# Editing a minibinder against a helix-turn-helix protein

The target is a helix-turn-helix protein from Nevskiaceae, or possibly one domain of it.

Target sequence: MPANVEKRNPLAVAFGKALRAARDKTDLSQEGLGLACGIDRTYVSMLERGERQPTLTTVFALCAELGIHPEQLVAETRQAFRKGTR

Starting binder sequence: MSIKEEVKSAAKEMDKEEFEEWGDNRFASILRAIASSDGDSEELFELLIEFLSAFEEKQQEFLEKEG

The two are predicted to dock like this:
């Protein structure tokens, strides 16, 4: 294990920030989004915190419910990734 | 072979369920590459976007055939 474990997977953190921001533009809670997508609400929470990487199927389901294109979510992730993960 | 050609070939050879599983695995590999690259992520993000566009297009075709 690295001596400093603060550093998480920067991509997963960036994606989580993008996902949370997209969900914040809707009225959906993590639970509401999860139910609509047929995925665990815990998994949604883990994704938003950067603790898990999404599957492709999950990304498409999330985007459909959030009313955005997957490319848009990836573009936001790219921007957050370049800015850094803090 | 371009990622677009990979997706088209997979869609031709697989049923919907197999294609979705293949897609999940390919997506995960691209994400892992981005997470590990540190210096070449822009090209990998472009690859990811192209993959998503191509995959979505073929997935839609599966839905139309089954509908």
């Amino acid at each position: 294990m690295p001596a400093n474990v603060e550093k998480r997977n920067p991509l997963a953190v960036a994606f989580g920030k993008a996902l949370r921001a997209a969900r914040d533009k809707t009225d959906l809670s993590q639970e509401g989004l999860g139910l609509a997508c047929g995925i665990d609400r815990t998994y949604v929470s883990m994704l938003e915190r950067g603790e898990r990487q999404p599957t492709l199927t999950t990304v498409f389901a999330l985007c459909a419910e959030l009313g955005i294109h997957p490319e848009q979510l990836v573009a936001e992730t790219r921007q957050a990734f370049r800015k850094g993960t803090r | 072979m371009s990622i677009k050609e990979e997706v088209k070939s997979a869609a031709k050879e697989m049923d919907k369920e197999e294609f979705e599983e293949w897609g999940d695995n390919r997506f995960a590999s691209i994400l892992r590459a981005i997470a590990s690259s540190d210096g070449d992520s822009e090209e990998l993000f472009e690859l990811l976007i192209e993959f998503l566009s191509a995959f979505e297009e073929k997935q839609q075709e599966f839905l139309e055939k089954e509908g």

All structures and effects on binding here are computed, so they are plausible estimates rather than measurements.

## Variant 1

Q: What does Arg32Lys, in the binder's second helix, do to the starting design?

A: Predicted affinity is essentially unchanged. Neither positive side chain makes lasting contact with the target. The starting sequence remains the working design.

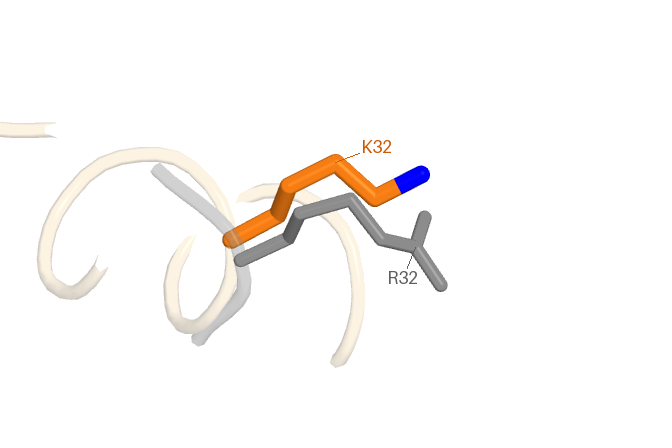
Arg32Lys, with the old side chain gray and the new one orange; target residues, blue in close-ups, are too distant to appear here. Only one of the repeated predictions is pictured each time, with dashes for its possible hydrogen bonds; the description keeps to bonds found in a majority of the models.

## Variant 2

Q: What happens with Ile34Ser/Leu52Asn, which puts polar residues in the second and third helices?

A: Predicted affinity decreases sharply, and the pair is dropped. Binder Ile34 rests against target Leu11 and Phe81, and binder Leu52 against target Phe60, Pro70 and Val74. The variant cannot be placed reliably, so its contacts are unknown. Lost hydrophobic packing is a likely cause, though neither edit can be singled out.

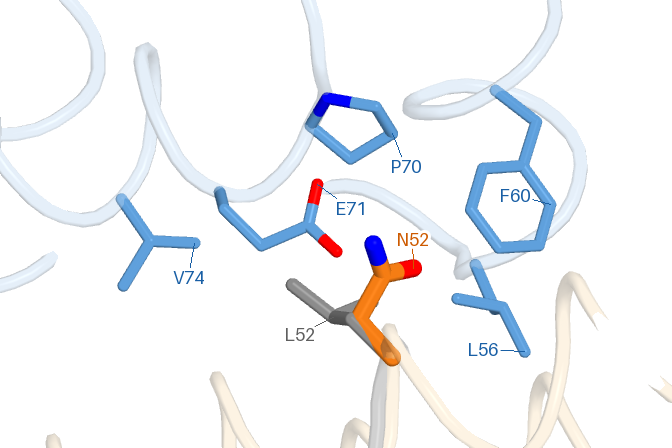
Leu52Asn, overlaid on the working design's pose, with target Leu56, Phe60, Pro70, Glu71 and Val74.

## Variant 3

Q: How does Leu48Ala/Leu52Phe, which redistributes bulk along the third helix, fare?

A: It is computed to be strongly unfavorable and is not kept. Binder Leu48 lies against target Val74, which alanine hardly reaches. Binder Phe52 retains leucine's partners and adds target Leu56 and Val59, while binder Phe27 loses target Pro54. A cavity, crowding by the ring, or both could be responsible.

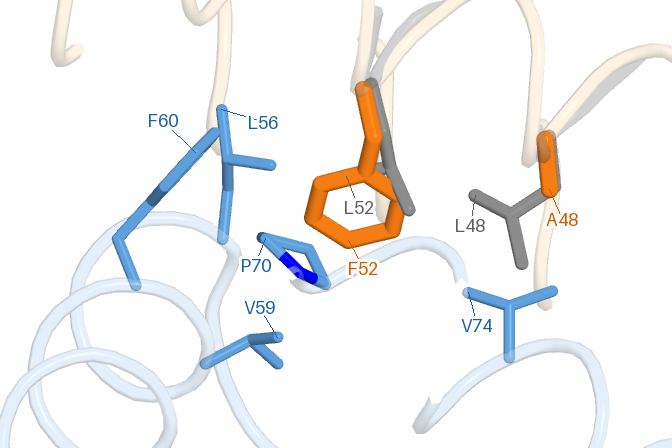
Leu48Ala/Leu52Phe with target Leu56, Val59, Phe60, Pro70 and Val74.

## Variant 4

Q: What follows from Glu56Arg, a charge reversal in the third helix?

A: Predicted affinity increases, and this becomes the working design. Binder Glu56 touches target Phe60 but sits near the similarly negative target Glu71. Arginine keeps the Phe60 contact, reaches target His69 and forms a salt bridge with Glu71. Turning repulsion into attraction probably explains the gain.

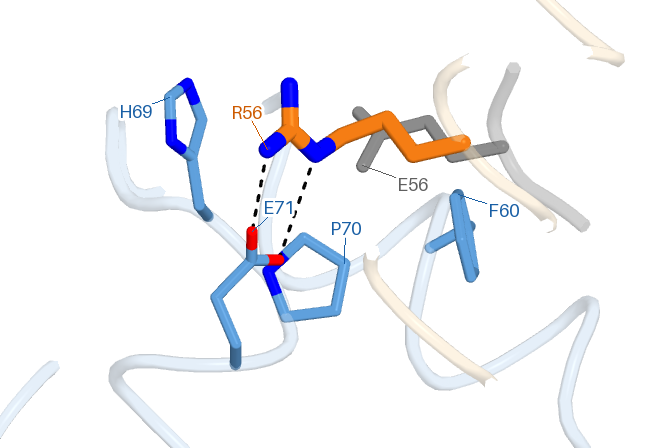
Glu56Arg with target Phe60, His69, Pro70 and Glu71.

## Variant 5

Q: What is the effect of Phe55Tyr, which adds a hydroxyl in the third helix?

A: The edit is computed to be neutral and is not adopted. Either ring lies against target Leu56 and Phe60, suggesting that the hydroxyl is tolerated but adds little.

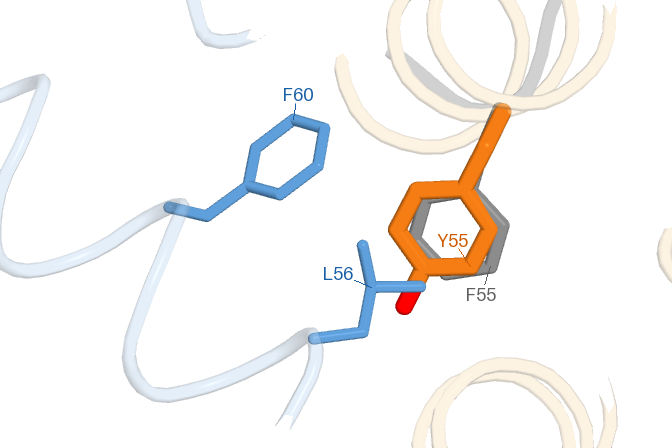
Phe55Tyr with target Leu56 and Phe60.

## Variant 6

Q: What comes of Phe45Asn/Ser53Arg, both in the third helix?

A: Predicted affinity decreases greatly, so the working design stands. Binder Phe45 spans target Leu11, Val74, Thr77, Arg78 and Phe81, whereas asparagine retains only Arg78. Binder Leu31 and Ile34 also lose target Leu11 and Phe81, respectively. Binder Arg53 meets target Glu71 more fully than serine does, and binder Ile49 gains target Ala75. Removing the ring seems the likelier cause, but the edits are not separated.

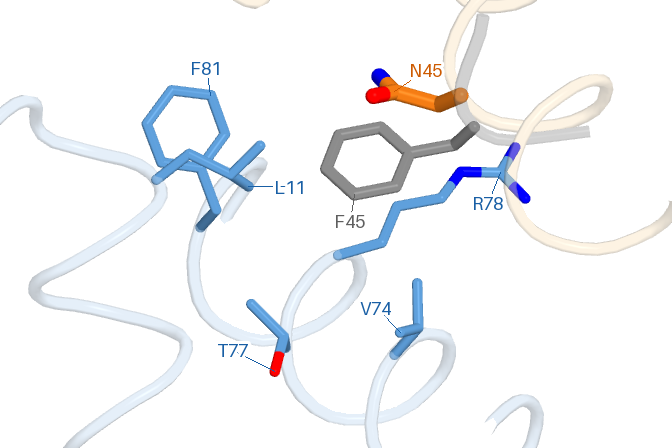
Phe45Asn with target Leu11, Val74, Thr77, Arg78 and Phe81.

## Variant 7

Q: How does the design respond to Gly23Ala/Glu42Lys, in the second and third helices?

A: The pair is computed to be unfavorable and is set aside. Binder position 23 only grazes target Leu56 either way. Binder Glu42 forms salt bridges with target Arg78 and Arg82, while lysine merely leans on Arg78. Binder Asp24 also loses its hydrogen bond to the backbone of target Thr57. Placing a positive charge beside arginines plausibly contributes.

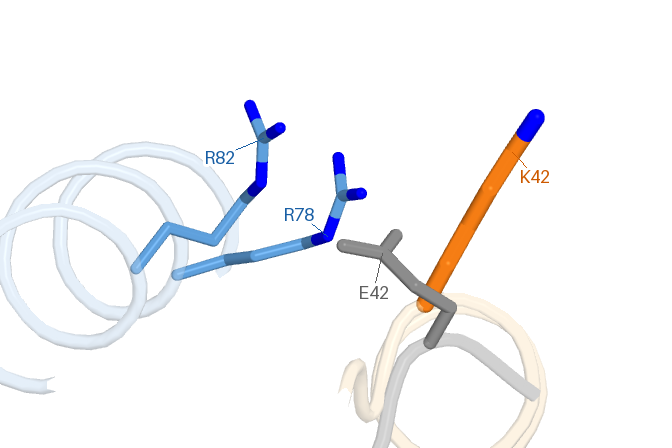
Glu42Lys with target Arg78 and Arg82.

## Variant 8

Q: What does Asp24Glu/Leu31Met do by lengthening side chains in the second helix?

A: It is computed to be favorable, and both edits join Glu56Arg in the working design. Like aspartate, binder Glu24 hydrogen-bonds to the backbone of target Leu56 and Thr57 and to the Thr57 side chain, but it also nestles against Leu56. Binder Met31 keeps leucine's contact with target Leu11 and adds target Pro54. Longer reach may help at either position or both.

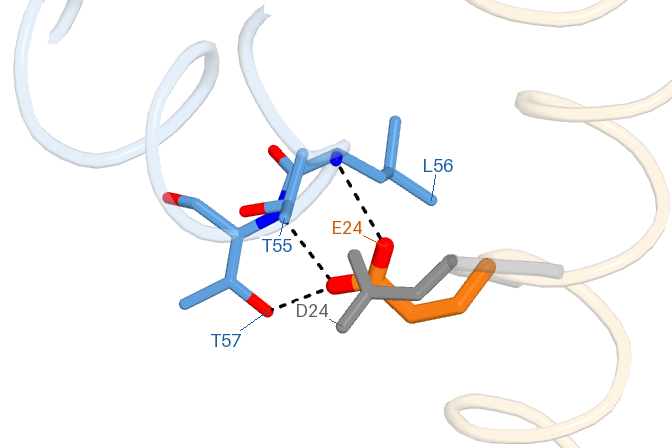
Asp24Glu with target Thr55, Leu56 and Thr57.

## Variant 9

Q: What happens when Phe27Val puts a smaller residue in the second helix?

A: Predicted affinity decreases steeply, and phenylalanine stays. Its ring covers target Thr55, Leu56 and Val59, while valine reaches only Leu56. Binder Phe51 also loses target Leu56, although binder Leu52 gains target Phe60. Valine is hydrophobic but apparently too short to fill this space.

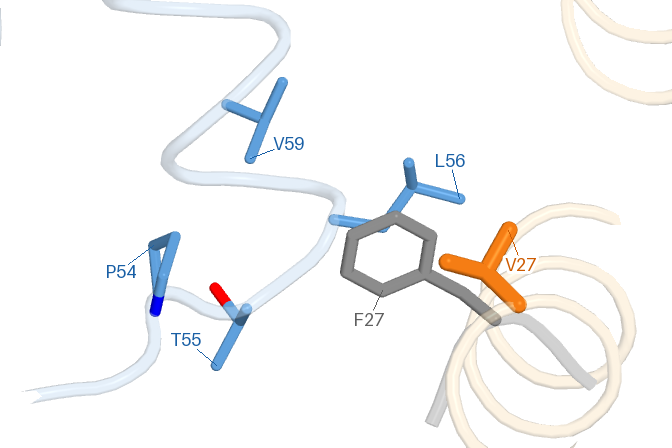
Phe27Val with target Pro54, Thr55, Leu56 and Val59.

## Variant 10

Q: How does Ser53Glu, an added negative charge in the third helix, turn out?

A: Predicted affinity holds about level, and serine is retained. Serine just brushes target Glu71, and glutamate brings a like charge near it. The contacts do not explain why this carries no clear penalty.

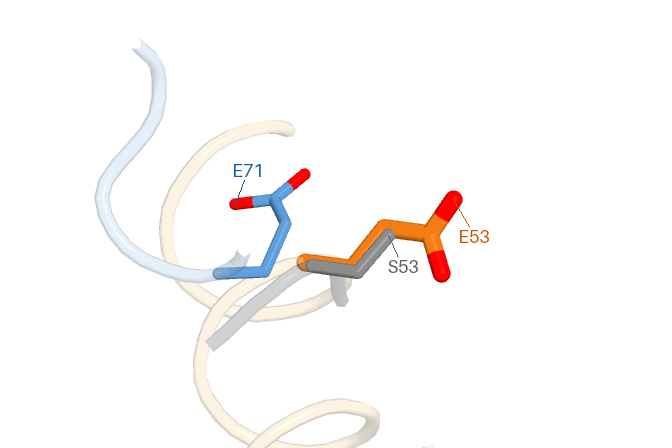
Ser53Glu with target Glu71.

## Variant 11

Q: What results from Ile34Val/Leu52Glu, in the second and third helices?

A: The combination is computed to be highly unfavorable and is discarded. Binder Val34 keeps isoleucine's contact with target Leu11 and adds target Phe81. Binder Leu52 sits against target Pro70, Glu71 and Val74 in the working design. Glutamate keeps Pro70 and hydrogen-bonds to the Glu71 backbone, but loses Val74 and approaches Glu71's negative charge. Binder Arg56 also loses target His69. An acid in this largely nonpolar spot is the more probable cause.

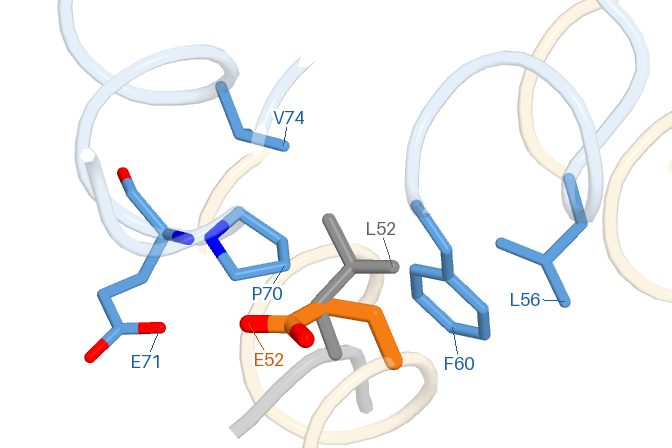
Leu52Glu with target Leu56, Phe60, Pro70, Glu71 and Val74.

## Variant 12

Q: What does removing a third-helix charge with Glu46Gln do?

A: It leaves predicted affinity much the same and is not carried forward. Binder Glu46, salt-bridged to target Arg78 in the starting design, now only skims it, and glutamine has no stable partner. This charge appears dispensable.

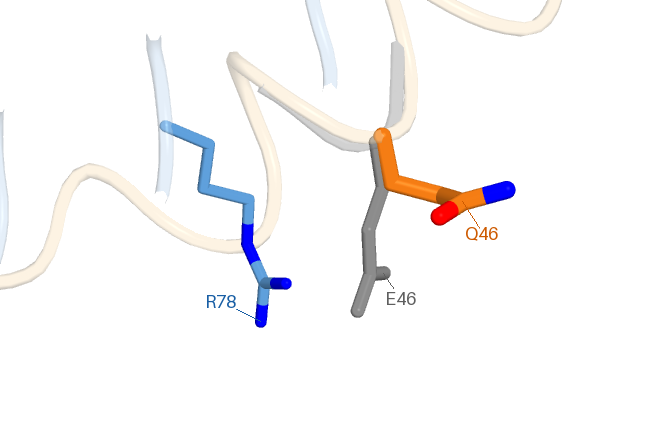
Glu46Gln with target Arg78.

## Variant 13

Q: How does Leu47Met, a hydrophobic swap in the third helix, compare?

A: It is computed to make little difference, so leucine stays. Neither side chain engages the target consistently, and a new contact between binder Ile49 and target Glu71 brings no evident benefit.

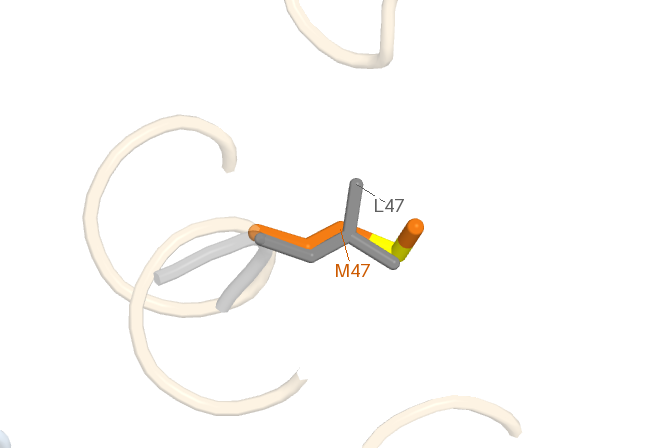
Leu47Met, with no target residue near enough to draw.

## Variant 14

Q: What is the outcome of Glu42Asp/Phe55Tyr, both in the third helix?

A: Predicted affinity hardly moves, and neither edit is kept. Binder Glu42 pairs with target Arg82, while the shorter aspartate lies against target Arg78 and forms its salt bridge there. Binder Tyr55 again preserves the contacts with target Leu56 and Phe60. Either arginine seems an adequate partner for the acid.

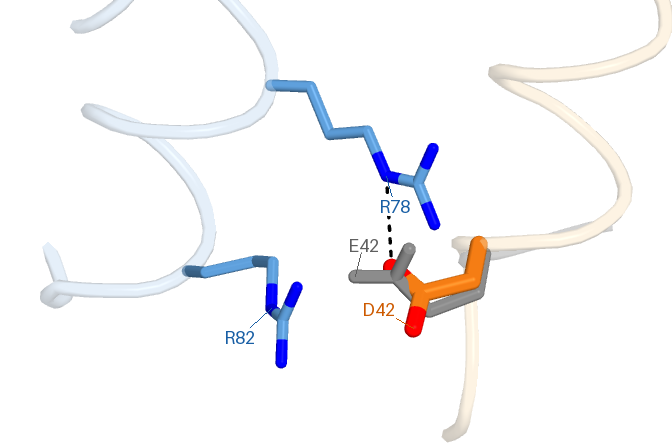
Glu42Asp with target Arg78 and Arg82.

## Variant 15

Q: What if Phe27Ile/Leu52Phe removes a ring from the second helix and adds one to the third?

A: A large decrease in predicted affinity follows, and the working design is unchanged. Binder Ile27 holds target Leu56 but gives up Thr55 and Val59. Binder Phe52 keeps target Pro70 and Val74, loses Glu71 and gains Leu56, Val59 and Phe60. The new ring may fail to replace the old one, or may itself fit poorly.

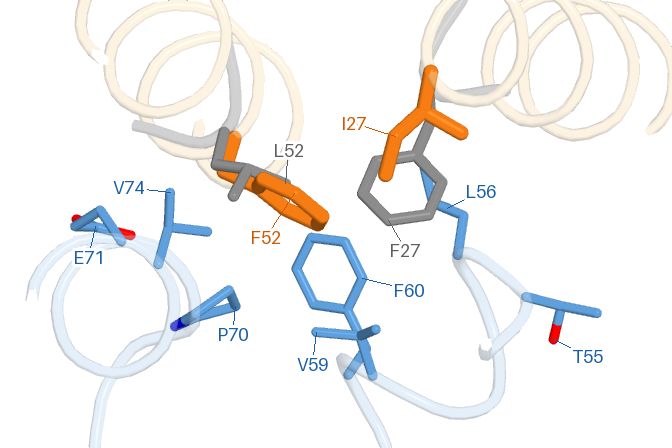
Phe27Ile/Leu52Phe with target Thr55, Leu56, Val59, Phe60, Pro70, Glu71 and Val74.

## Variant 16

Q: What does Leu52Lys, in the third helix, do on its own?

A: It is computed to be very unfavorable, and leucine remains. Lysine keeps target Val74 but trades target Pro70 and Glu71 for Leu56, while binder Arg56 loses target His69. Despite the nearby acid, this site seems to suit a compact hydrophobic residue, probably in part because burying a charge is costly.

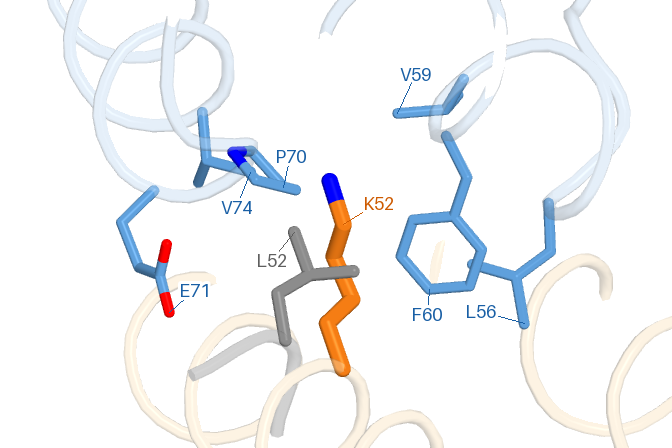
Leu52Lys with target Leu56, Val59, Phe60, Pro70, Glu71 and Val74.

## Variant 17

Q: How does Phe27Met, a flexible side chain in the second helix, perform?

A: Predicted affinity decreases, so the edit is dropped. Methionine retains target Thr55 and Leu56 but misses Val59. Elsewhere, binder Leu52 trades target Val74 for Phe60, binder Arg56 loses target His69, and binder Ile49 gains target Glu71. The loss is milder than with valine, perhaps because methionine fills more of the ring's space.

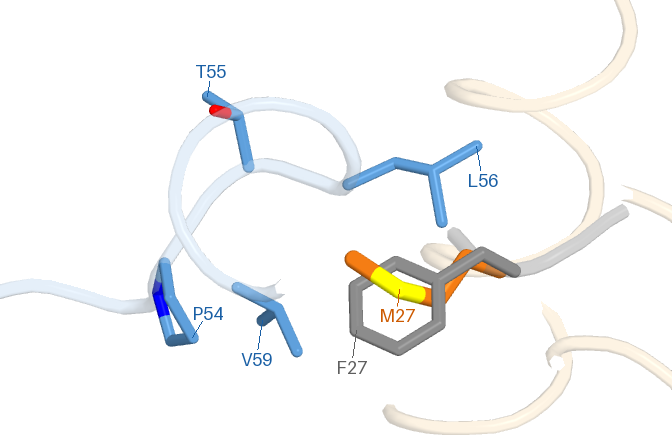
Phe27Met with target Pro54, Thr55, Leu56 and Val59.

## Variant 18

Q: What happens when Glu46Asp shortens an acid in the third helix?

A: Predicted affinity stays about the same, and the edit is not adopted. Aspartate forms a salt bridge with target Arg78, which glutamate scarcely reaches, and a backbone hydrogen bond appears between binder Glu42 and that arginine. Why these bring no gain is unclear from the contacts.

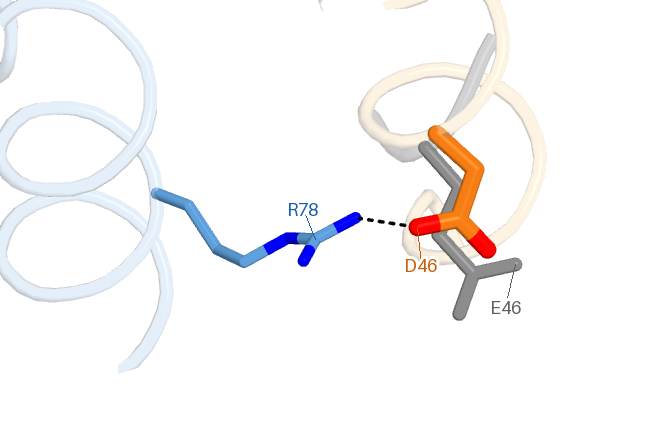
Glu46Asp with target Arg78.

## The resulting design and what the target wants

The best design overall is variant 8, which carries Asp24Glu/Leu31Met/Glu56Arg. Its predicted affinity is higher than the starting design's, and its interface is modelled with confidence.

Final binder sequence: MSIKEEVKSAAKEMDKEEFEEWGENRFASIMRAIASSDGDSEELFELLIEFLSAFREKQQEFLEKEG

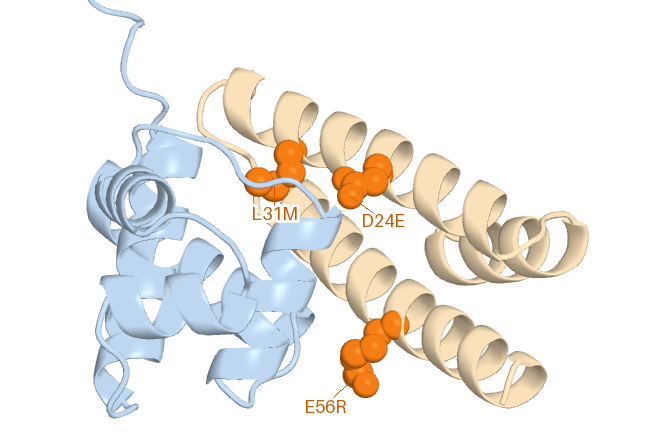
The whole final complex, with the target pale blue, the binder pale orange and the side chains that differ from the start as orange spheres.

The predictions favor a closely fitted hydrophobic core. It has an aromatic ring at binder position 27 over target Thr55, Leu56 and Val59, and leucine at binder position 52 against target Pro70 and Val74. Binder Phe45, facing target Leu11 and Phe81, and binder Leu48, facing target Val74, also look worth keeping, though that evidence comes from paired edits. Binder position 55 accepts phenylalanine or tyrosine.

Around this core, the predictions favor arginine at binder position 56 opposite target Glu71, and probably an acid at binder position 42 near target Arg78 and Arg82. Binder Glu24, bonded to the backbone of target Leu56 and Thr57, and binder Met31, against target Leu11 and Pro54, are favored as a pair. The edits tried at binder positions 32, 46 and 47, and Ser53Glu, change little.

On the binder, the predictions argue against smaller side chains at position 27 and lysine at 52. With less certainty, they also disfavor other polar or bulkier residues at 52, a small polar residue at 45 and a positive charge at 42.